# Substitutions in a minibinder against ribosomal protein uL29

The target was large ribosomal subunit protein uL29 from Acidobacteriota.

Target sequence: MKKKERQVLAQQGEADLAEREKQLKESAWKLRLQKATGQLENPSRLKVVRRDLARVQTYRRALELARTEGK

Starting binder sequence: MDKVLEVVDIFAEQMDPEKAKKIKKKAKKLLKKVKTLEEFVSKFMAFVYKVLGSEYEEEKAEAKKHLNKLIKQQ

Predicted complex (target, then binder):
């Protein structure tokens, strides 16, 4: 059983961002289906999800570049 | 109908490129052959289940749900 002190904050941050990106992608494609079929009553929901996804992707990209430049 | 192909395209984006190509090609062929949206959905989903097997269960369920909603809107 793993203890709660097993983790470096930087790695936990990357795993959390990966999970958040996955969840946001799932939300976006479900909302896109709703929009295509006239089921999306609040278009702002899709806009918000897309903005959040872009922010997460930008931060993940920045972390990846920092790591490959030598940490 | 343009909404049908839009739903298919959104669904296919979740698949690997080879399966996405097969699914999109079948949808276009079915639209030329079938007379009703009900027939399209029945035959398209049967093809999808054949190609994907047990993969992409949530995606298949969402596609079926939204295609059925298009039937009820006509």
């Amino acid at each position: 059983m793993k203890k709660k002190e097993r983790q470096v904050l930087a790695q936990q941050g990357e795993a959390d961002l990966a999970e958040r990106e996955k969840q946001l992608k799932e939300s976006a494609w479900k909302l896109r289906l709703q929009k295509a079929t006239g089921q999306l009553e609040n278009p702002s929901r899709l806009k918000v999800v897309r903005r959040d996804l872009a922010r997460v992707q930008t931060y993940r990209r920045a972390l990846e570049l920092a790591r490959t430049e030598g940490k | 109908m343009d909404k049908v192909l839009e739903v298919v395209d959104i669904f296919a984006e979740q698949m690997d490129p080879e399966k996405a190509k097969k699914i999109k090609k079948k949808a276009k062929k079915l639209l030329k052959k079938v007379k009703t949206l009900e027939e399209f959905v029945s035959k398209f989903m049967a093809f999808v289940y054949k190609v994907l097997g047990s993969e992409y269960e949530e995606e298949k369920a969402e596609a079926k749900k939204h295609l059925n909603k298009l039937i009820k809107q006509q």

All structures and binding effects described here were computed predictions, not measurements.

1. Glu13Leu and His66Ser were made in the starting binder, the first baseline. Glu13, on helix 1, had formed a salt bridge with target Arg32, while His66, on helix 4, had lain against target Leu33, Gln34 and Thr37, hydrogen bonding to the last. Computationally, this variant bound far less favorably than the baseline and was dropped. No reliable complex emerged. Leucine cannot pair with a charge and serine covers much less surface than histidine, so both helices may have lost their hold.

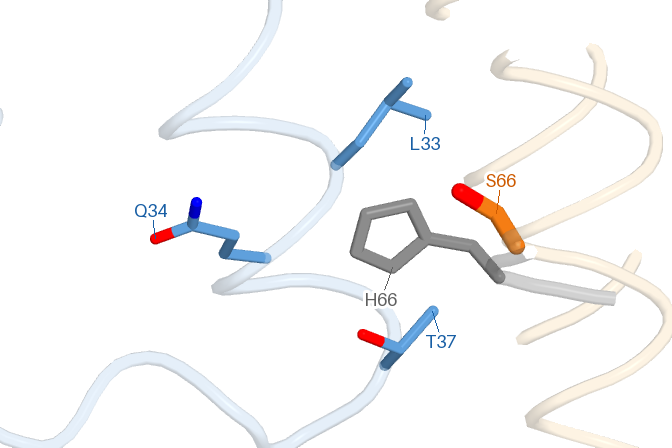
His66Ser is shown near target Leu33, Gln34 and Thr37, with the old side chain gray, the new one orange and target residues blue. Only one of the repeated predictions is pictured each time, with dashes for its possible hydrogen bonds; the text counts only contacts that most of the models share.

2. Glu6Gly and Glu13Lys both altered binder helix 1, where Glu6 had rested on target Ala36 and Glu13 had paired with target Arg32. The variant was predicted to bind much less strongly than the baseline and was set aside. Its position on the target was uncertain. Lysine could have been repelled by the arginine, and glycine could have loosened the helix, but their effects were not separated.

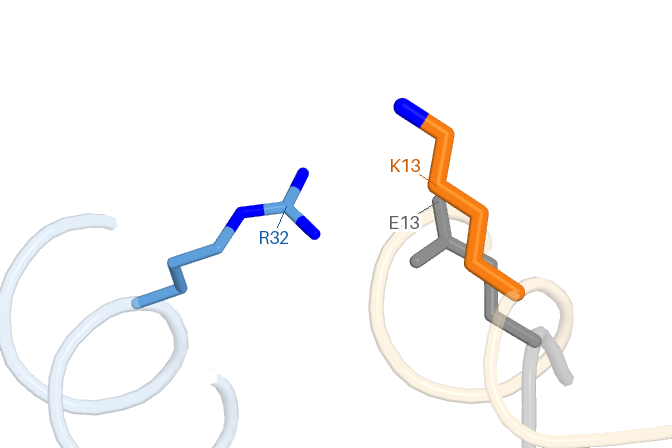
Glu13Lys is shown with target Arg32.

3. Val7Leu changed a helix 1 residue that had only grazed target Leu33, Ala36 and Thr37, and Gln73Asp changed a helix 4 residue that had hydrogen bonded to the backbone of target Thr37. Per the model, binding moved sharply downward, and the baseline stayed. No dependable binding geometry was found. Aspartate is shorter than glutamine and lacks its donor amide, which may have cost the hydrogen bond, although crowding by the larger leucine was also possible.

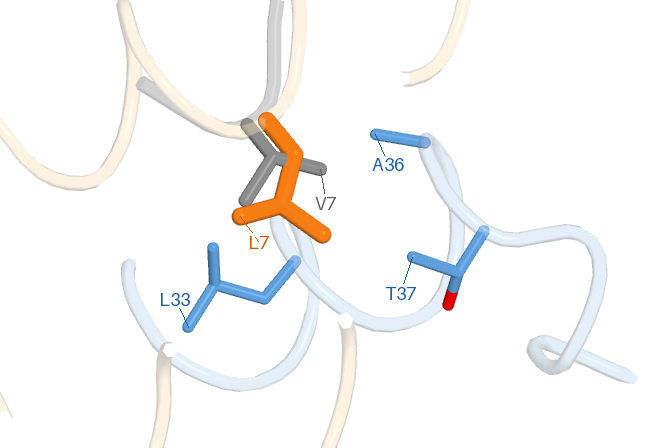
Val7Leu is shown with target Leu33, Ala36 and Thr37.

4. Gln14Lys was combined with Asp16Pro. Gln14, on binder helix 1, had leaned on target Trp29, while Asp16, in the following loop, had made no lasting target contact. Computationally, the variant bound more favorably than the baseline, and both substitutions were carried forward. Lys14 stayed against the tryptophan and added a salt bridge to target Glu26, while Pro16 remained off the interface. Binder Ile10 also gained packing and a backbone hydrogen bond with target Trp29. Lysine can lay its carbon chain along a ring while reaching an acid, and proline can stiffen a loop, so either might have helped.

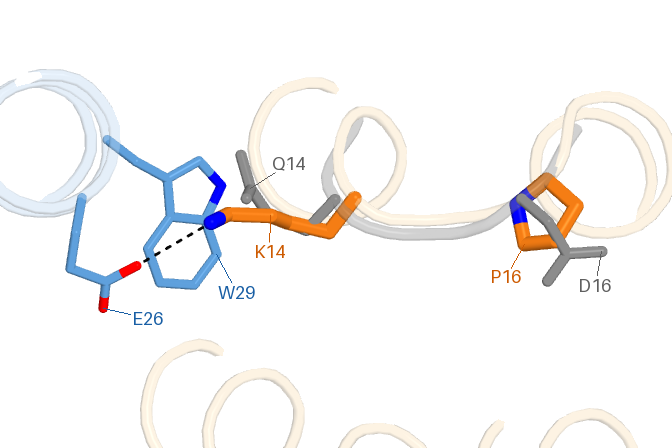
Gln14Lys and Asp16Pro are shown with target Glu26 and Trp29.

5. Glu62Asp and Leu70Ile were made on binder helix 4, where Glu62 had touched target Trp29 and Leu70 had touched target Thr37. The variant was predicted to bind far less strongly than the baseline and was discarded. Both new residues kept those partners, so the contacts did not explain the loss. Aspartate and the beta-branched isoleucine generally suit helices less well than the residues they replaced, which may have mattered.

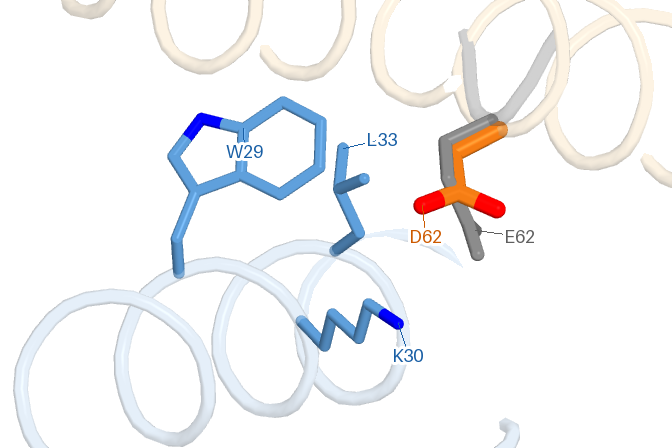
Glu62Asp is shown with target Trp29, Lys30 and Leu33.

6. Val7Met and His66Gln altered two binder residues facing the same patch. Val7 had brushed target Leu33, Ala36 and Thr37, and His66 had covered target Leu33, Gln34 and Thr37. Per the model, binding moved downward from the baseline, and neither was kept. Met7 settled against target Leu33 and Thr37, while Gln66 kept the hydrogen bond to that threonine but lost the leucine. Binder Phe11 and Glu62 gained packing on target Trp29 and Leu33 respectively, and binder Gln73 moved its hydrogen bond from the target's Thr37 backbone to its Gln39. The added contacts perhaps failed to make up for the histidine ring or the backbone bond.

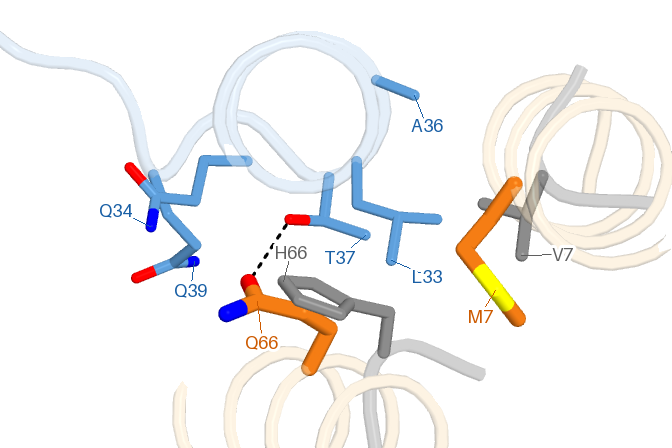
His66Gln and Val7Met are shown with target Leu33, Gln34, Ala36, Thr37 and Gln39.

7. Lys14Phe was paired with Gln73Glu. Binder Lys14 had engaged target Glu26 and Trp29, and binder Gln73 had bonded to the backbone of target Thr37. Computationally, the binder carrying both bound much less favorably than the baseline and was dropped. It could not be placed on the target with confidence. Phenylalanine cannot form a salt bridge and charged glutamate cannot donate a hydrogen bond, so polar links at both ends of the site may have been lost.

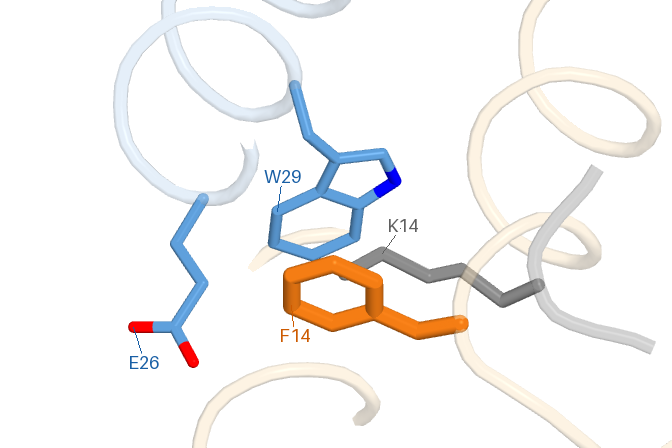
Lys14Phe is shown with target Glu26 and Trp29.

8. Lys35Asp, in a binder loop, and Lys43Glu, on helix 3, reversed two charges that had made no persistent contact with the target. The variant was predicted to bind about as strongly as the baseline, which was retained. Neither acid engaged the target, suggesting that charge at these positions mattered little.

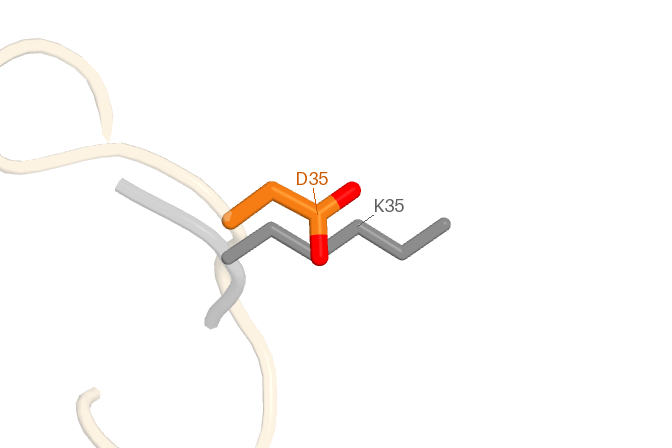
Lys35Asp is shown, with no target residue close enough to draw.

9. Leu52Val changed a helix 3 residue outside the interface, and Lys69Ile changed a helix 4 residue that had rested on target Gln39. Per the model, binding moved upward, and this variant became the baseline. Val52 remained out of contact, Ile69 still met target Gln39, and binder Glu62 gained packing against target Leu33. Isoleucine may have offered a firmer, uncharged surface than the flexible lysine, or valine may have adjusted how the binder's helices sat together. Neither was tested alone.

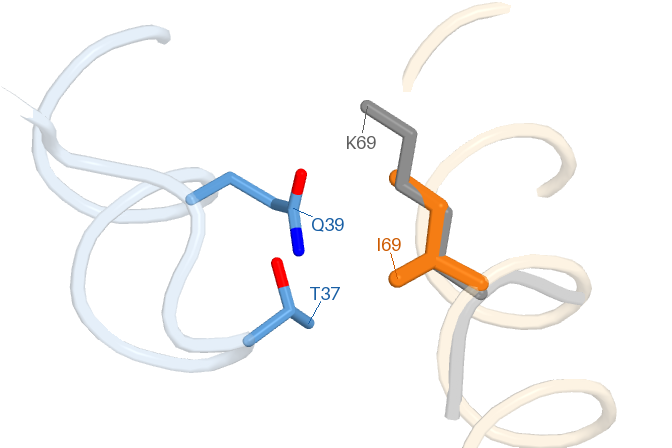
Lys69Ile is shown with target Thr37 and Gln39.

10. Lys3Arg and Lys33Glu were made on binder helices 1 and 2. Lys3 had only skimmed target Ala36, and binder Lys33 had lacked a regular target partner. Computationally, the variant bound comparably to the baseline and was not adopted. Arg3 brushed target Ala36, Thr37 and Gly38, probably too lightly to count, and binder Glu33 stayed clear of the interface.

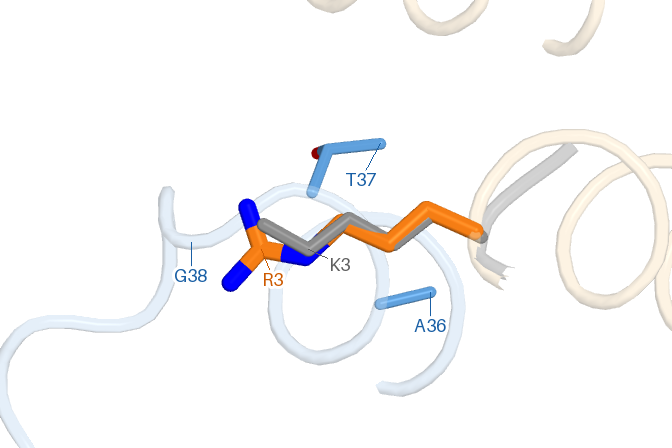
Lys3Arg is shown with target Ala36, Thr37 and Gly38.

11. Lys3Arg, at the fringe near target Ala36, was next combined with Lys32Arg, at a helix 2 position without sustained target contact. Predicted binding was about as strong as that of the baseline, which stayed in place. Arg3 made the same glancing contacts as before, and binder Arg32 found no partner. Both substitutions preserved charge and apparently changed little that the target could sense.

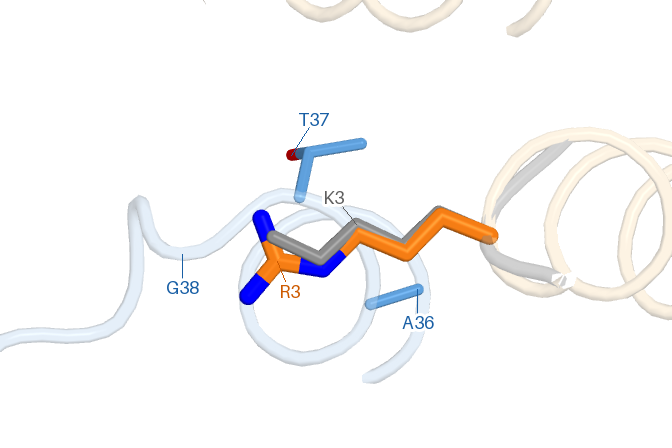
Lys3Arg is shown beside target Ala36, Thr37 and Gly38.

12. Lys32Arg, away from the interface, accompanied Glu62Leu, where the binder's glutamate had lain against target Trp29 and Leu33. Per the model, binding moved neither up nor down appreciably, and the baseline was kept. Leu62 contacted target Trp29 and Lys30, binder Val7 lost its packing on target Leu33, and binder Glu59 came near the like-charged target Glu26. A charge at position 62 thus seemed dispensable, though any benefit from leucine may have been offset by these shifts.

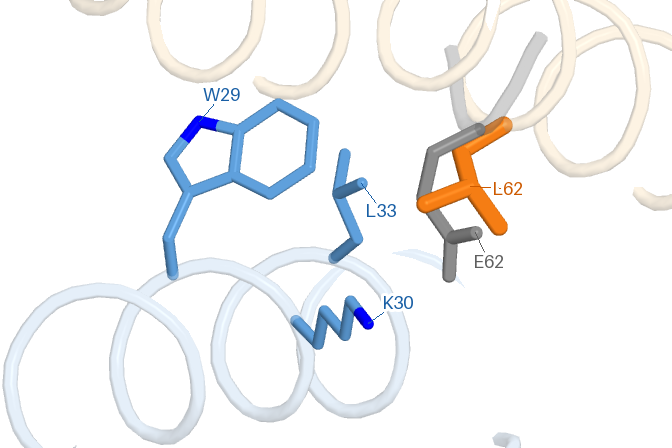
Glu62Leu is shown with target Trp29, Lys30 and Leu33.

13. Ile10Leu was paired with His66Met. Binder Ile10 had nestled among target Trp29, Arg32 and Leu33, and binder His66 had spanned target Leu33, Gln34 and Thr37. Computationally, the variant bound less favorably than the baseline and was set aside. Leu10 kept the backbone hydrogen bond with target Trp29 but no longer packed against it. Met66 touched target Leu33 and Thr37 but lost both the contact with target Gln34 and the hydrogen bond to the threonine. Side-chain shape at position 10, polarity at 66, or both probably mattered.

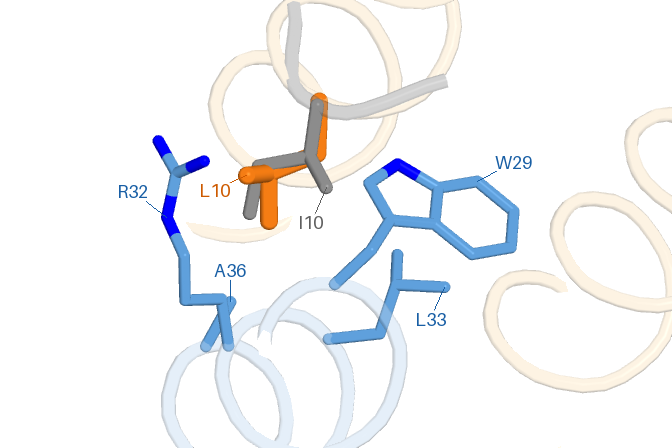
Ile10Leu is shown with target Trp29, Arg32, Leu33 and Ala36.

14. Lys14Met and Glu59Arg, on binder helices 1 and 4, replaced two residues that had touched target Trp29. In this baseline, Lys14 no longer showed its salt bridge to target Glu26. The variant was predicted to bind much less strongly and was discarded. Both new side chains still met the tryptophan, and binder Val7 lost its packing on target Leu33, a loss tolerated in variant 12. The contacts therefore left the drop largely unexplained, although the altered charges around the tryptophan may have contributed.

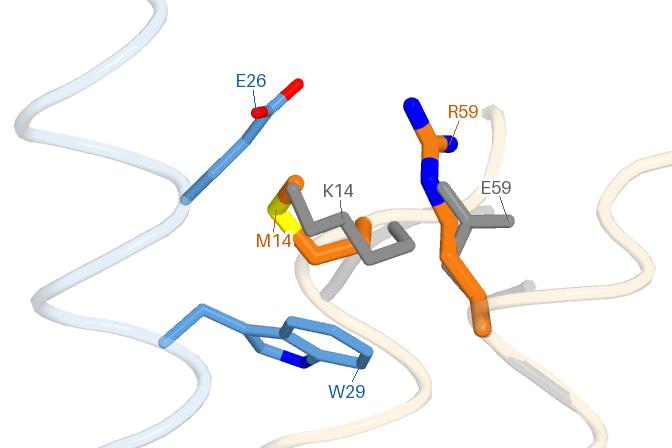
Lys14Met and Glu59Arg are shown with target Glu26 and Trp29.

15. Lys65Glu and Ile71Val changed two residues of binder helix 4 that had made no consistent target contact. Per the model, binding stayed roughly level with the baseline, and neither was carried forward. The new residues also stayed off the target. Binder Glu62 lost its contact with target Leu33, suggesting that this contact was not essential.

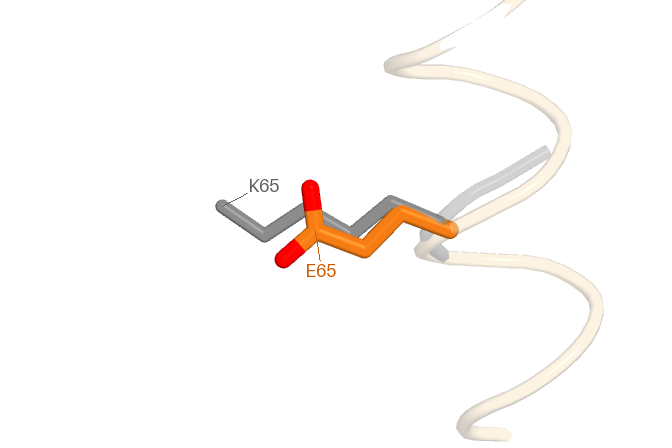
Lys65Glu is shown, with no target residue near enough to include.

16. Glu59Ala and Ala61Ser were made on binder helix 4, where Glu59 had rested against target Trp29 and Ala61 had lain outside the interface. Computationally, the variant bound comparably to the baseline, which was retained. Ala59 still reached the tryptophan, and Ser61 gained no partner. The useful contact at position 59 may therefore have come from atoms near the backbone, with little need for the acid.

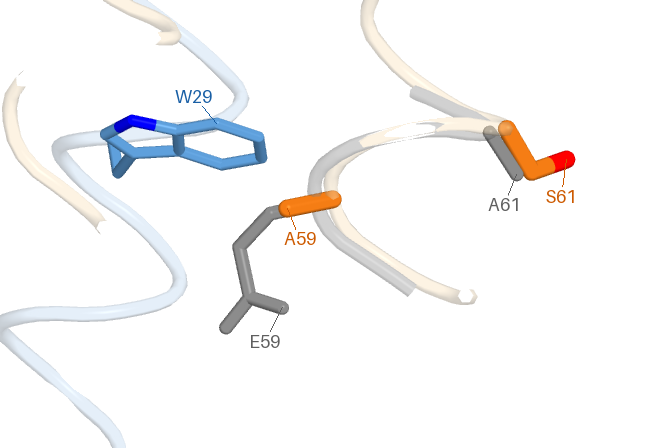
Glu59Ala and Ala61Ser are shown with target Trp29.

17. Glu59Phe and Leu70Thr replaced helix 4 residues that had contacted target Trp29 and Thr37 respectively. The variant was predicted to bind far less strongly than the baseline and was dropped. It yielded no trustworthy arrangement of the two chains. Phenylalanine may have crowded the tryptophan, or the small, polar threonine may have given up leucine's packing and its support for the helix.

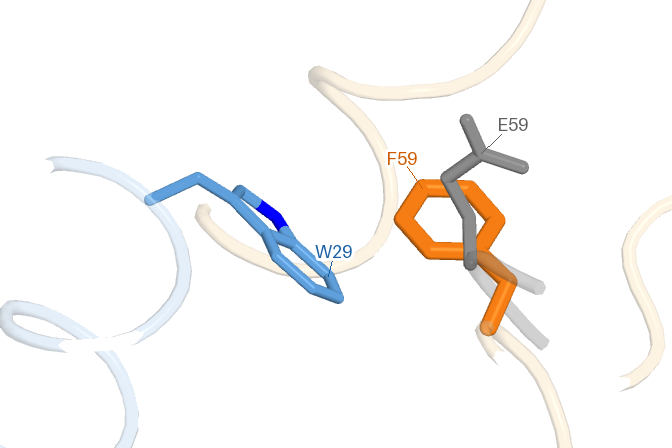
Glu59Phe is shown with target Trp29.

18. Phe11Tyr added a hydroxyl to a helix 1 residue that had just reached target Trp29, and Glu62Met replaced a helix 4 residue lying against target Trp29 and Leu33. Per the model, binding moved steeply downward, and the baseline stood. Both new residues kept those contacts, but binder Val7 lost its packing on target Leu33, and binder His66 lost its contact with target Gln34 and its hydrogen bond to target Thr37. The pair may have shifted how the binder was seated. Loss of the charge alone was an unlikely cause, since leucine had been tolerated at position 62.

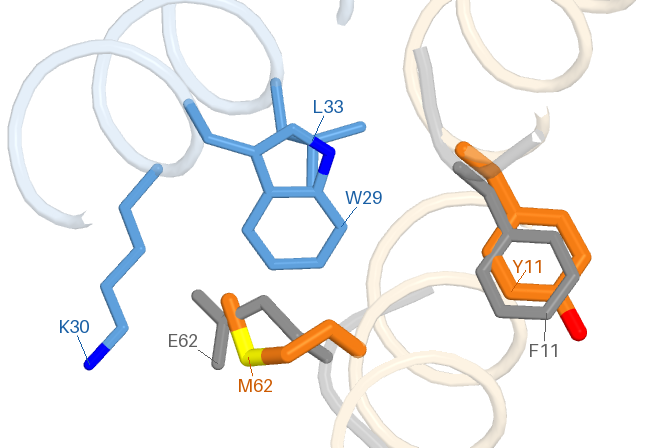
Glu62Met and Phe11Tyr are shown with target Trp29, Lys30 and Leu33.

19. Lys3Arg was combined with Ile10Asn on binder helix 1. Lys3 had grazed target Ala36, while Ile10 had packed among target Trp29, Arg32 and Leu33, with a backbone hydrogen bond to the tryptophan. Computationally, the variant bound far less favorably than the baseline and was not kept. No reliable complex was obtained. Lys3Arg had been tolerated in two other pairings, so the likelier cause, though not tested alone, was a polar asparagine in a largely nonpolar contact.

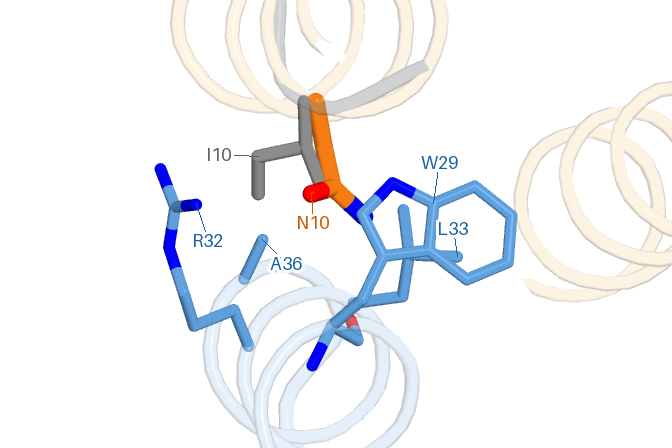
Ile10Asn is shown overlaid on the earlier design's pose, with target Trp29, Arg32, Leu33 and Ala36.

The best design overall was variant 9, carrying Gln14Lys, Asp16Pro, Leu52Val and Lys69Ile. It was predicted to bind far better than the starting binder, and its interface was modelled with confidence.

Final binder sequence: MDKVLEVVDIFAEKMPPEKAKKIKKKAKKLLKKVKTLEEFVSKFMAFVYKVVGSEYEEEKAEAKKHLNILIKQQ

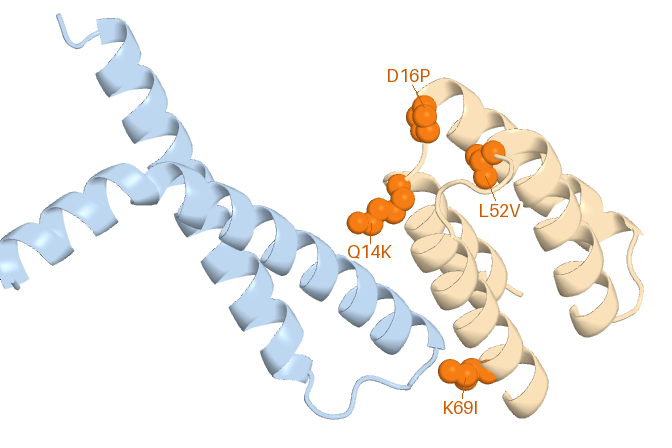
The final complex is shown with the target pale blue, the binder pale orange and side chains that differ from the start as orange spheres.

Against this target, the predictions favored two binder helices covering the helical stretch from target Trp29 to Thr37 and reaching the loop at target Gln39. On binder helix 1, they favored a branched, nonpolar Ile10 among target Trp29, Arg32 and Leu33, an acidic Glu13 opposite the arginine, and Lys14 along the tryptophan. Binder Glu6 and Val7 added packing on target Ala36 and Leu33. On binder helix 4, they favored His66 for combined packing and hydrogen bonding at target Thr37, nonpolar Ile69 and Leu70 against target Gln39 and Thr37, and the Gln73 amide at the threonine's backbone. Binder Glu58 paired with target Lys30 but was never varied. Because substitutions came in pairs, these individual preferences remained inferences.

The predictions tolerated alanine at binder position 59, leucine at 62 and several charge reversals away from the interface, without gain. They disfavored variants that replaced Ile10, Glu13, His66 or Leu70, enlarged Val7, or put an acid at 73. The same held for those with phenylalanine or methionine at 14, arginine or phenylalanine at 59, aspartate or methionine at 62, glycine at 6, or tyrosine at 11. Even chemically conservative pairs could sharply weaken predicted binding, and added contacts did not ensure an improvement.